# Minibinder substitutions against a DUF2294 protein

The target is a DUF2294 domain-containing protein from Bacillota.

Target sequence: MKIDVKTLEKLVWIIYKRFFIEKGKLKDIQIKIDQYIQIRMVLVYKGIETKIHIDARPYVNEDIIIDSQGSIRYGFLKLNYAKMLQEWVKDIPQVSVNNTQIRVKNEYLQDIRLNSQEIELELY

Starting minibinder: SVIDELLEAAREEGSESVVEFFRFLKRIGAGGLADIVVALFDRPFDFFSPDNPEYILSFADDYDQ

Here is the predicted structure of the unmutated complex.
């Protein structure tokens, strides 16, 4: 299964419009894929703009592992990405974090590959 | 279910490539990933609330200065 960046961006907008349009504003989302998935988001909630930049490299090692780095700016305030990430996922039982490495429970995928502007998902 | 709601939303938007992806997830038994993704989307709106500025400040890089 292959999914390109345009479909990923549409997917994000569909999730936002279906579940979160009354909570805040997704002002912008841009995704680029080469060696990393680069995500650039701008959220506006109660008049405060938050800019989120994430670079992620997913792969399969029994679970889905995501090596990540990023920056989060809340208005003018730069937040610690590792601390934010840990708080972000703490109540999701299928997801865990060690510093900035994310682990997602996996029963589906043999491999994940990043190609130019697309992701390839391989099943068993 | 969340995956069924996302399929409906994708069809209403006319996004055939997103419909194909959500159908794929459902077909392989991975519909539960949709629940995870929606839960991840929800966190920023609780987290970045200006109603609790001390909480946000606790994550600042320069807070210890």
């Amino acid at each position: 299964m292959k999914i390109d960046v345009k479909t990923l961006e549409k997917l994000v907008w569909i999730i936002y419009k279906r579940f979160f349009i009354e909570k805040g504003k997704l002002k912008d989302i841009q995704i680029k894929i080469d060696q990393y998935i680069q995500i650039r988001m701008v959220l506006v909630y109660k008049g405060i703009e938050t800019k989120i930049h994430i670079d992620a490299r997913p792969y399969v090692n029994e679970d889905i592992i995501i090596d990540s780095q990023g920056s989060i700016r809340y208005g003018f305030l730069k937040l610690n990405y590792a601390k934010m990430l840990q708080e972000w996922v703490k109540d999701i039982p299928q997801v865990s974090v060690n510093n900035t490495q994310i682990r997602v429970k996996n029963e589906y995928l043999q491999d994940i590959r990043l190609n130019s502007q697309e992701i390839e998902l391989e099943l068993y | 279910s969340v995956i069924d709601e996302l399929l409906e939303a994708a069809r209403e938007e006319g996004s055939e490539s997103v419909v194909e992806f959500f159908r794929f997830l459902k077909r392989i038994g991975a519909g539960g990933l949709a629940d995870i993704v929606v839960a991840l989307f929800d966190r920023p709106f609780d987290f970045f609330s200006p109603d609790n500025p001390e909480y946000i400040l606790s994550f600042a890089d320069d807070y210890d200065q």

All structures and binding effects described here are predicted by computation rather than measured in a laboratory.

## The target's I15–F20 patch and Y108 flank

Round 1 introduces L6I/A9S/F41Q/L57F into the binder. L6 touches target I15 and F19, A9 meets R18, F41 covers V12, I15 and F20, and L57 grazes L77. Predicted affinity is essentially unchanged, and the starting design remains the parent sequence. Q41 gives up target V12 and I15 but hydrogen-bonds to F19's backbone and K23, while S9 bonds to R18, so polar gains may offset lost packing.

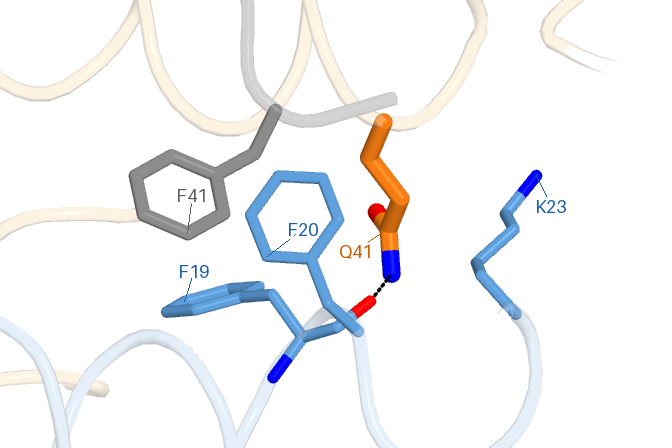
F41Q near target F19, F20 and K23, with the old binder overlaid on the new pose (old side chain gray, new orange, target blue). In every panel, a dashed line is a polar contact in that particular model; the text goes by what most predictions agree on, which may be fewer bonds.

Round 2 pairs G29L with L57F, replacing residues that only brush target Y108 and L77, respectively. The variant is a far poorer predicted binder and is dropped. F57 rests against target L77 and L29 still hardly reaches Y108, which explains little. Since L57F was tolerated before, suspicion falls on G29L: the turn between binder helices 2 and 3 may need glycine's backbone freedom.

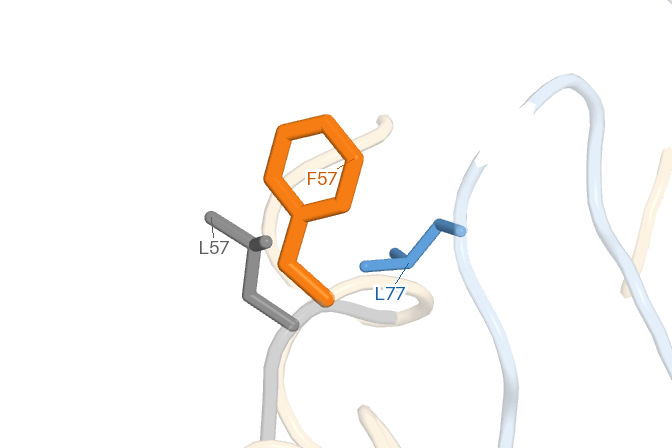
L57F beside target L77.

Round 3 tests F21V/L33Y. Binder F21 lies against target M1, I3 and L11, while L33 scarcely reaches Y108. Predicted affinity increases, making this the parent sequence. V21 loses target L11, whereas Y33 leans on Y108 and hydrogen-bonds to the K105 backbone. Tyrosine's reach and hydroxyl plausibly help, although the substitutions are not separated.

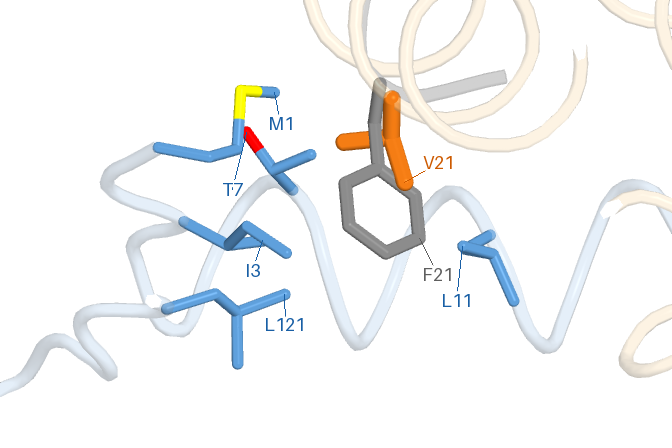
F21V among target M1, I3, T7, L11 and L121.

In round 4, E5S/Y33N/P44A/L57N alters binder contacts with target R18 and F19 (E5), K105 and Y108 (Y33), L43 and W88 (P44), and, marginally, L77 (L57). This poorer predicted binder is discarded. S5 trades a salt bridge to target R18 for a hydrogen bond, N33 loses its partners, and A44 and N57 make only glancing contact. The losses probably add up.

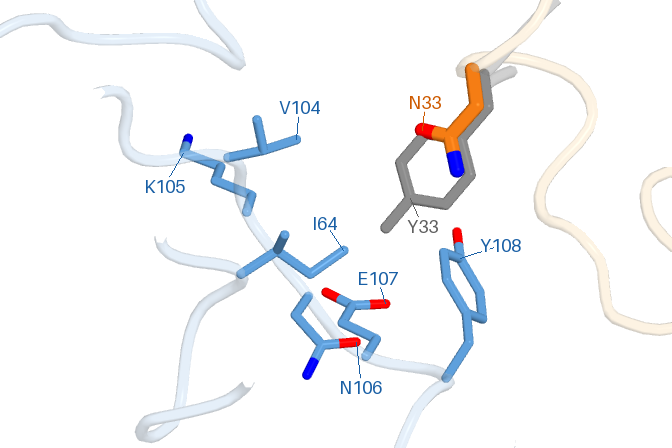
Y33N near target I64 and V104–Y108.

## Around target Y74 and W88

Round 5 makes the single substitution P53I in binder helix 4, where proline has no stable target partner. Predicted affinity holds level, and the parent sequence stays. I53 reaches target Y74, but binder F48 loses its backbone hydrogen bond to that residue, possibly cancelling the gain.

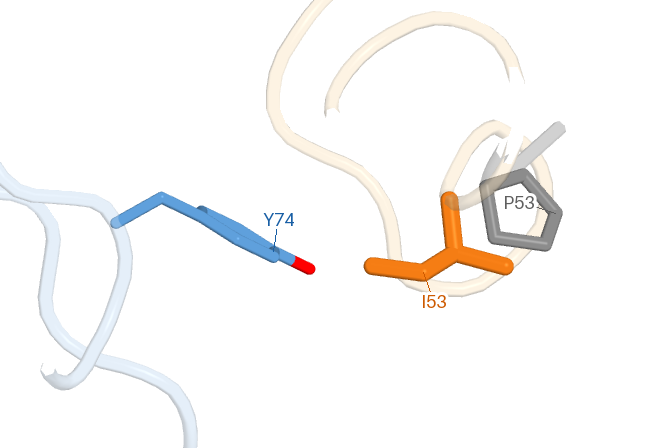
P53I beside target Y74.

Round 6 applies F45M/F47K to binder helix 3. F45 spans target F20, K23, G24 and Y45, and F47 touches M84 and E87. The variant is a comparable predicted binder and is not kept. M45 retains only target K23, and K47 approaches the like-charged K90. The contacts do not explain why this costs so little.

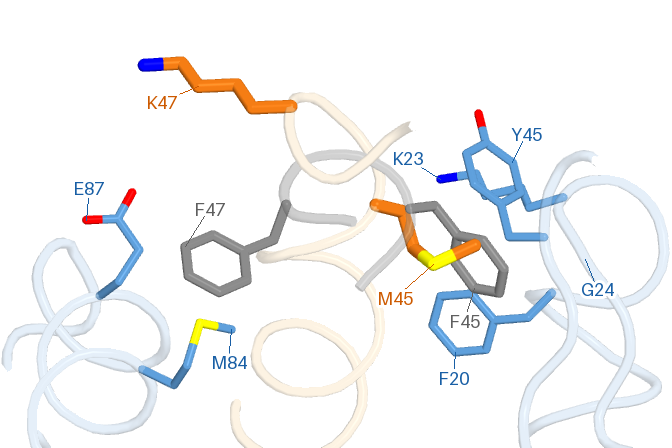
F45M/F47K with target F20, K23, G24, Y45, M84 and E87.

Round 7 combines V21F/L40I/D61E/D64N. Binder V21 touches target M1 and I3, L40 engages W88 and I92, D61 pairs backbones with K78, and D64 forms a salt bridge with K83. With no clear change in predicted affinity, the parent sequence stands. F21 regains target L11 and E61 adds a K78 salt bridge, while I40 and N64 lose contacts. Tolerance of the restored phenylalanine hints that Y33 drove round 3.

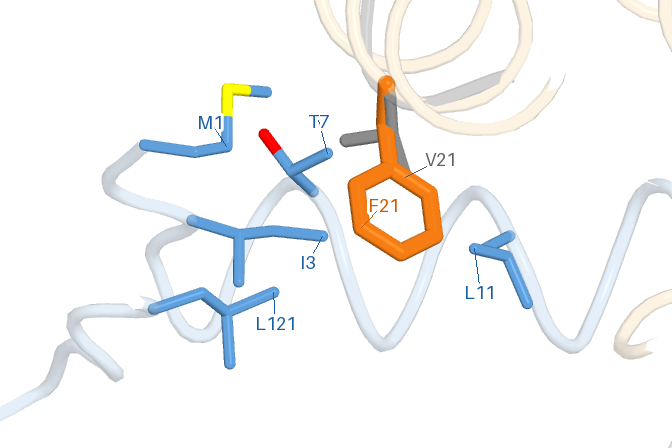
V21F among target M1, I3, T7, L11 and L121.

Round 8 tests P44V alone, midway along binder helix 3, where proline touches target L43 and W88. The result is a better predicted binder and becomes the parent sequence. V44 keeps only target W88, so it adds no partner. Valine may help by restoring the backbone NH that proline lacks while retaining nonpolar bulk; the earlier alanine was smaller and came with other substitutions.

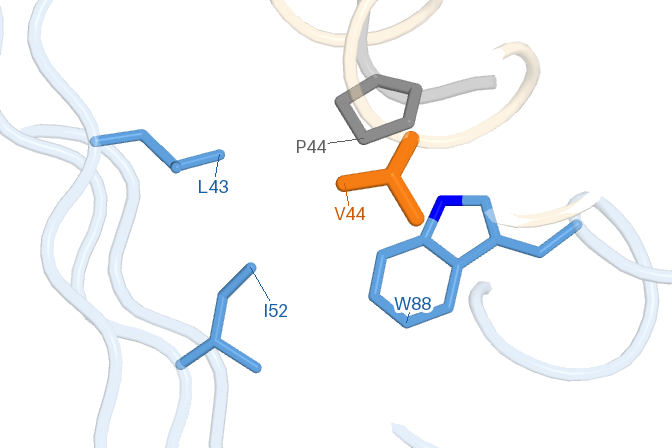
P44V near target L43, I52 and W88.

## The target's F20 face and K78 loop

Round 9 introduces E5L/I36F/F41H/F59W. Binder E5 engages target R18 and F19, I36 touches I92 and Q94, F41 covers V12, I15 and F20, and F59 lies along K83, M84 and E87. Predicted affinity decreases sharply, and the set is rejected. L5 forfeits the salt bridge to target R18, F36 loses Q94 and H41 loses V12, while W59 keeps the same partners. Lost charge pairing and awkward larger rings are possible causes, but none is isolated.

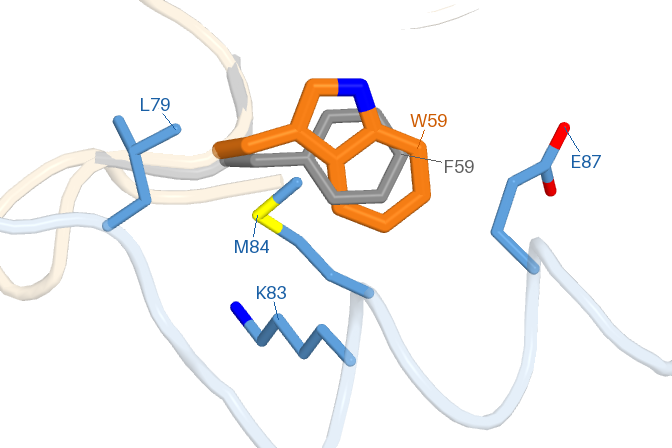
F59W with target L79, K83, M84 and E87.

Round 10 tries A9Y/F41I, where binder A9 meets target R18 and F41 covers V12, I15 and F20. Predicted affinity barely moves, leaving the parent sequence in place. Y9 spreads across target I14, K17 and R18, while I41 retains only F20, so one may compensate for the other.

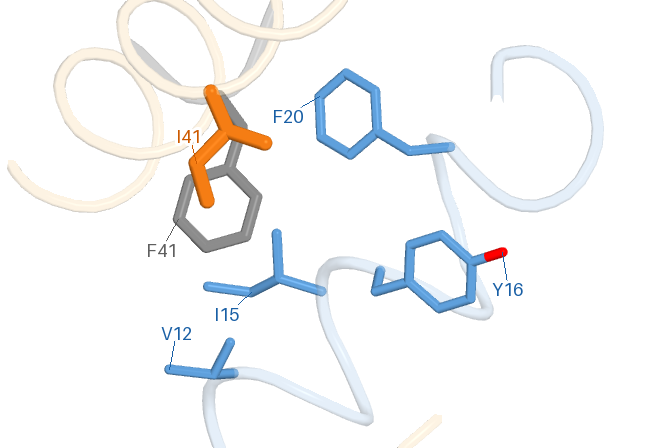
F41I facing target V12, I15, Y16 and F20.

Round 11 makes F24V/L40I/P50S/D61E. Binder F24 touches target M1 and L123, L40 meets W88, P50 lies against Y45 and K46, and D61 bonds to the K78 and N80 backbones. Predicted affinity increases, and all four enter the parent sequence. V24 keeps target M1, I40 shifts to I92, and E61 lies along K78–N80, forming a salt bridge with K78. S50 loses contact, but neighboring D51 pairs with target K46. The new charge pairs may help, though L40I and D61E brought no net gain within round 7.

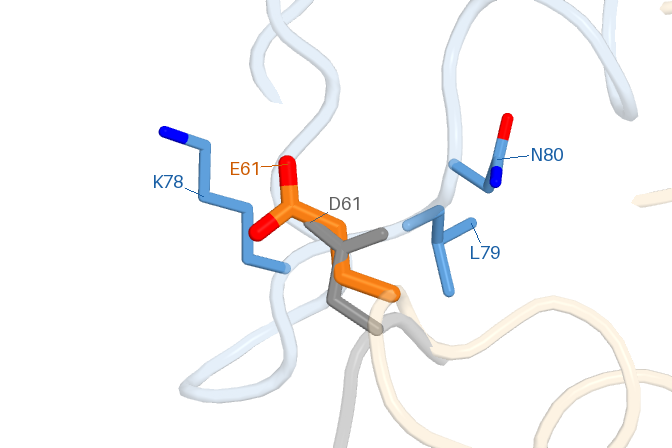
D61E beside target K78, L79 and N80.

Round 12 tests I3A/F41M/D46S/A60S. Binder I3 has no lasting target contact, F41 covers target V12, I15 and F20, D46 pairs with K23, and A60 touches L77. This similar predicted binder is not adopted. M41 keeps target I15 and F20, S46 hydrogen-bonds to K23, and S60 stays on L77, probably preserving enough of the interface.

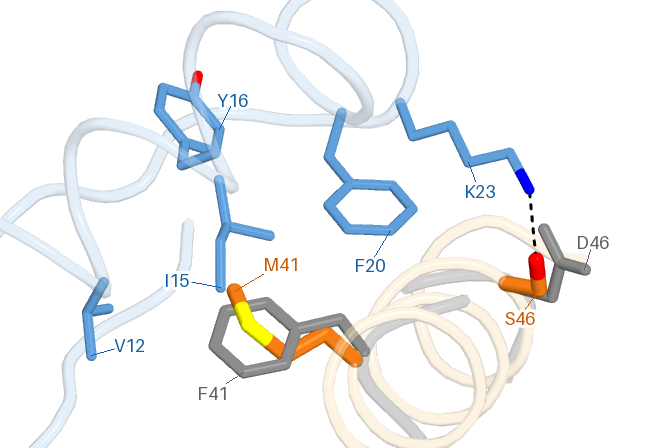
F41M/D46S with target V12, I15, Y16, F20 and K23.

## Binder helix 3 and the C-terminal tail

Round 13 applies A39V/F45M/F48S/F59L. Binder A39 touches target I92, F45 spans Y16, F20, K23, G24 and L43, F48 nests among L43, T50, I72, Y74, L79 and W88, and F59 covers K83, M84 and E87. Predicted affinity is about the same, so the parent sequence remains. V39, M45 and L59 keep most or all partners. S48 sheds most but hydrogen-bonds to target T50, which, with new bonds from binder R43 to the W88 and K90 backbones, may compensate.

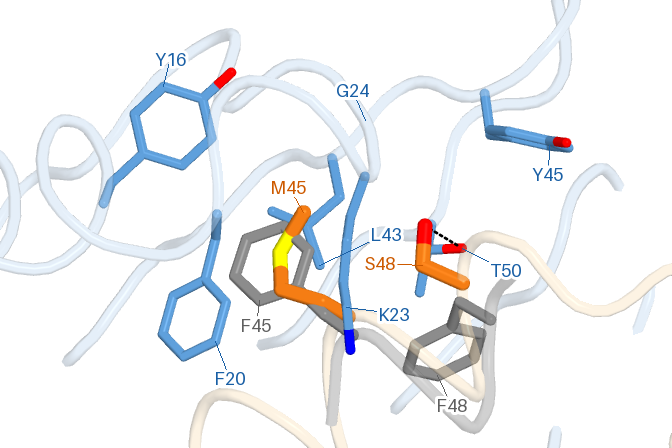
F48S/F45M among target Y16, F20, K23, G24, L43, Y45 and T50.

Round 14 isolates D46N, replacing the binder aspartate that forms a salt bridge with target K23. It leaves predicted affinity level and is set aside. N46 hydrogen-bonds to the same lysine, suggesting that a neutral polar partner suffices.

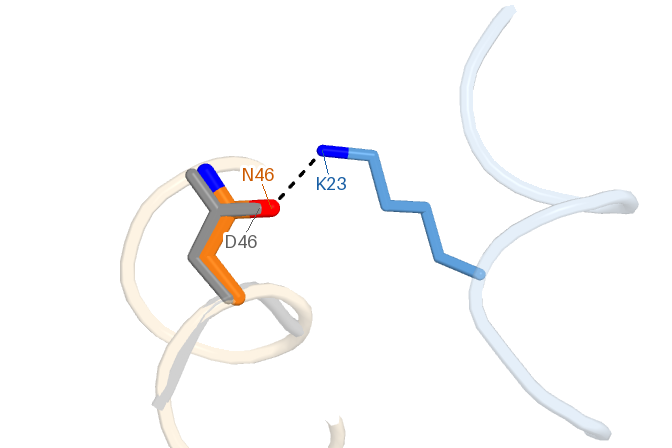
D46N beside target K23.

Round 15 is the reversion E61D, at the binder glutamate that lies along target K78–N80 and pairs with K78. The two versions are equivalent predicted binders, and E61 stays. D61 exchanges the salt bridge for hydrogen bonds to target N80 and keeps the K78 backbone pairing. D61E alone is therefore unlikely to explain round 11.

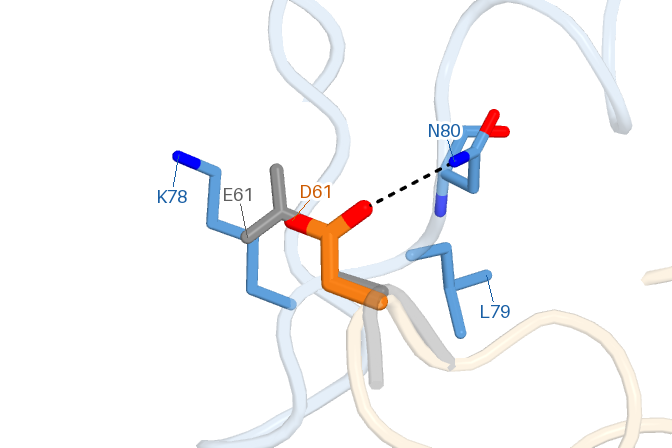
E61D beside target K78, L79 and N80.

Round 16 combines F48W/F59G. Binder F48 fills the pocket around target L43, Y74 and W88, and F59 covers K83, M84 and E87. Predicted affinity decreases, and neither is retained. W48 gains target Y45 and a hydrogen bond to T50 but loses I72 and L79, while G59 keeps only the backbone bond to N80. Stripping position 59 or crowding the pocket could be responsible.

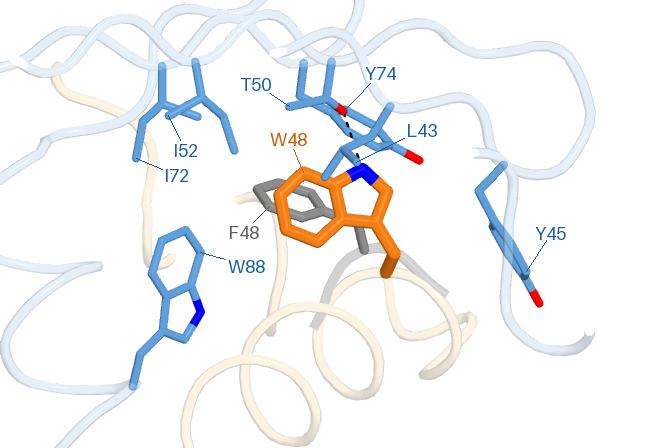
F48W among target L43, Y45, T50, I52, I72, Y74 and W88.

Round 17 introduces D46P/F48G, replacing the binder's partner for target K23 and its pocket-filling ring. The pair yields a poorer predicted binder and is dropped. P46 only grazes target Y45, and G48 makes no stable contact. Unlike the serines tolerated at these positions, neither offers a side-chain hydrogen bond, and both tend to destabilize helices.

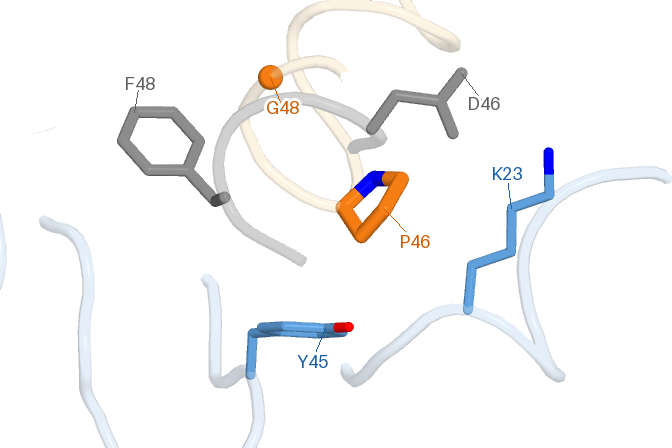
F48G/D46P near target K23 and Y45, with the old binder overlaid on the new pose.

Round 18 tests S15D/Y33A/V44A/E61D. Binder S15 skims target K10 and I14, Y33 engages K105 and Y108, V44 touches W88, and E61 follows K78–N80. Predicted affinity decreases, so the parent sequence is unchanged. D15 meets target I14, A44 still touches W88 and D61 holds the loop, but A33 loses both partners. This echoes round 4, although both rounds also place alanine at 44, so losing tyrosine may not be the whole cause.

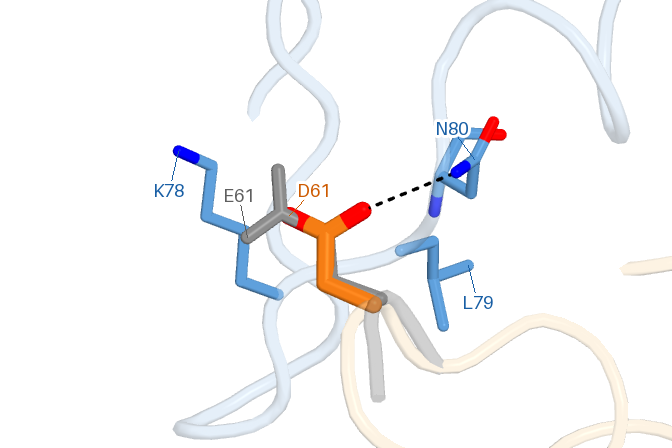
E61D with target K78, L79 and N80.

Round 19 makes E13D/V18A/F41M/D62N. Binder E13 engages target I14 and K17, V18 touches K10, L11 and I14, F41 covers V12, I15 and F20, and D62 has no regular partner. The variant is neither a better nor a poorer predicted binder and is not kept. D13 switches its salt bridge to target K10, M41 loses V12, and A18 largely withdraws. Binder V21 now reaches target L11, perhaps filling in.

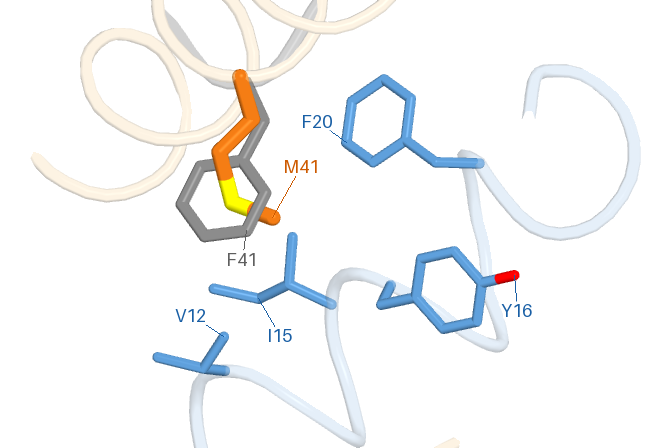
F41M facing target V12, I15, Y16 and F20.

## The complete interface

The best design comes from round 11 and carries F21V/F24V/L33Y/L40I/P44V/P50S/D61E. It is a far better predicted binder than the start, with a confidently modelled interface.

Final sequence: SVIDELLEAAREEGSESVVEVFRVLKRIGAGGYADIVVAIFDRVFDFFSSDNPEYILSFAEDYDQ

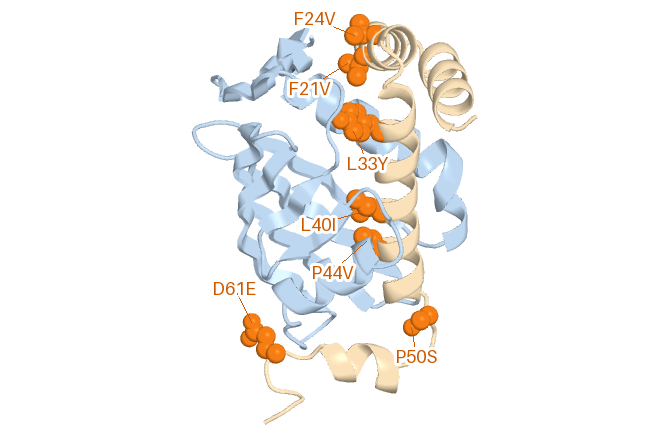
The final complex, with the target pale blue, the binder pale orange and substituted side chains as orange spheres.

The predictions favor a largely nonpolar binder helix 3, with tyrosine at 33 reaching target Y108 and the K105 backbone, and valine rather than proline at 44 against W88. Binder F41 and F45 cover the target's F20 face, and both tolerate methionine. F48 fills the pocket around target Y74, though a hydrogen-bonding serine is tolerated in one combination. Position 59 appears suited to phenylalanine or leucine against target K83 and M84.

At the margins, the predictions favor retaining glutamate at binder position 5 for target R18, a polar side chain at 46 for K23, and either acidic residue at 61 for the K78 loop. They argue against replacing G29, shrinking Y33, placing proline at 46 with glycine at 48, and using tryptophan or glycine at 59, although each of these warnings rests on combined substitutions.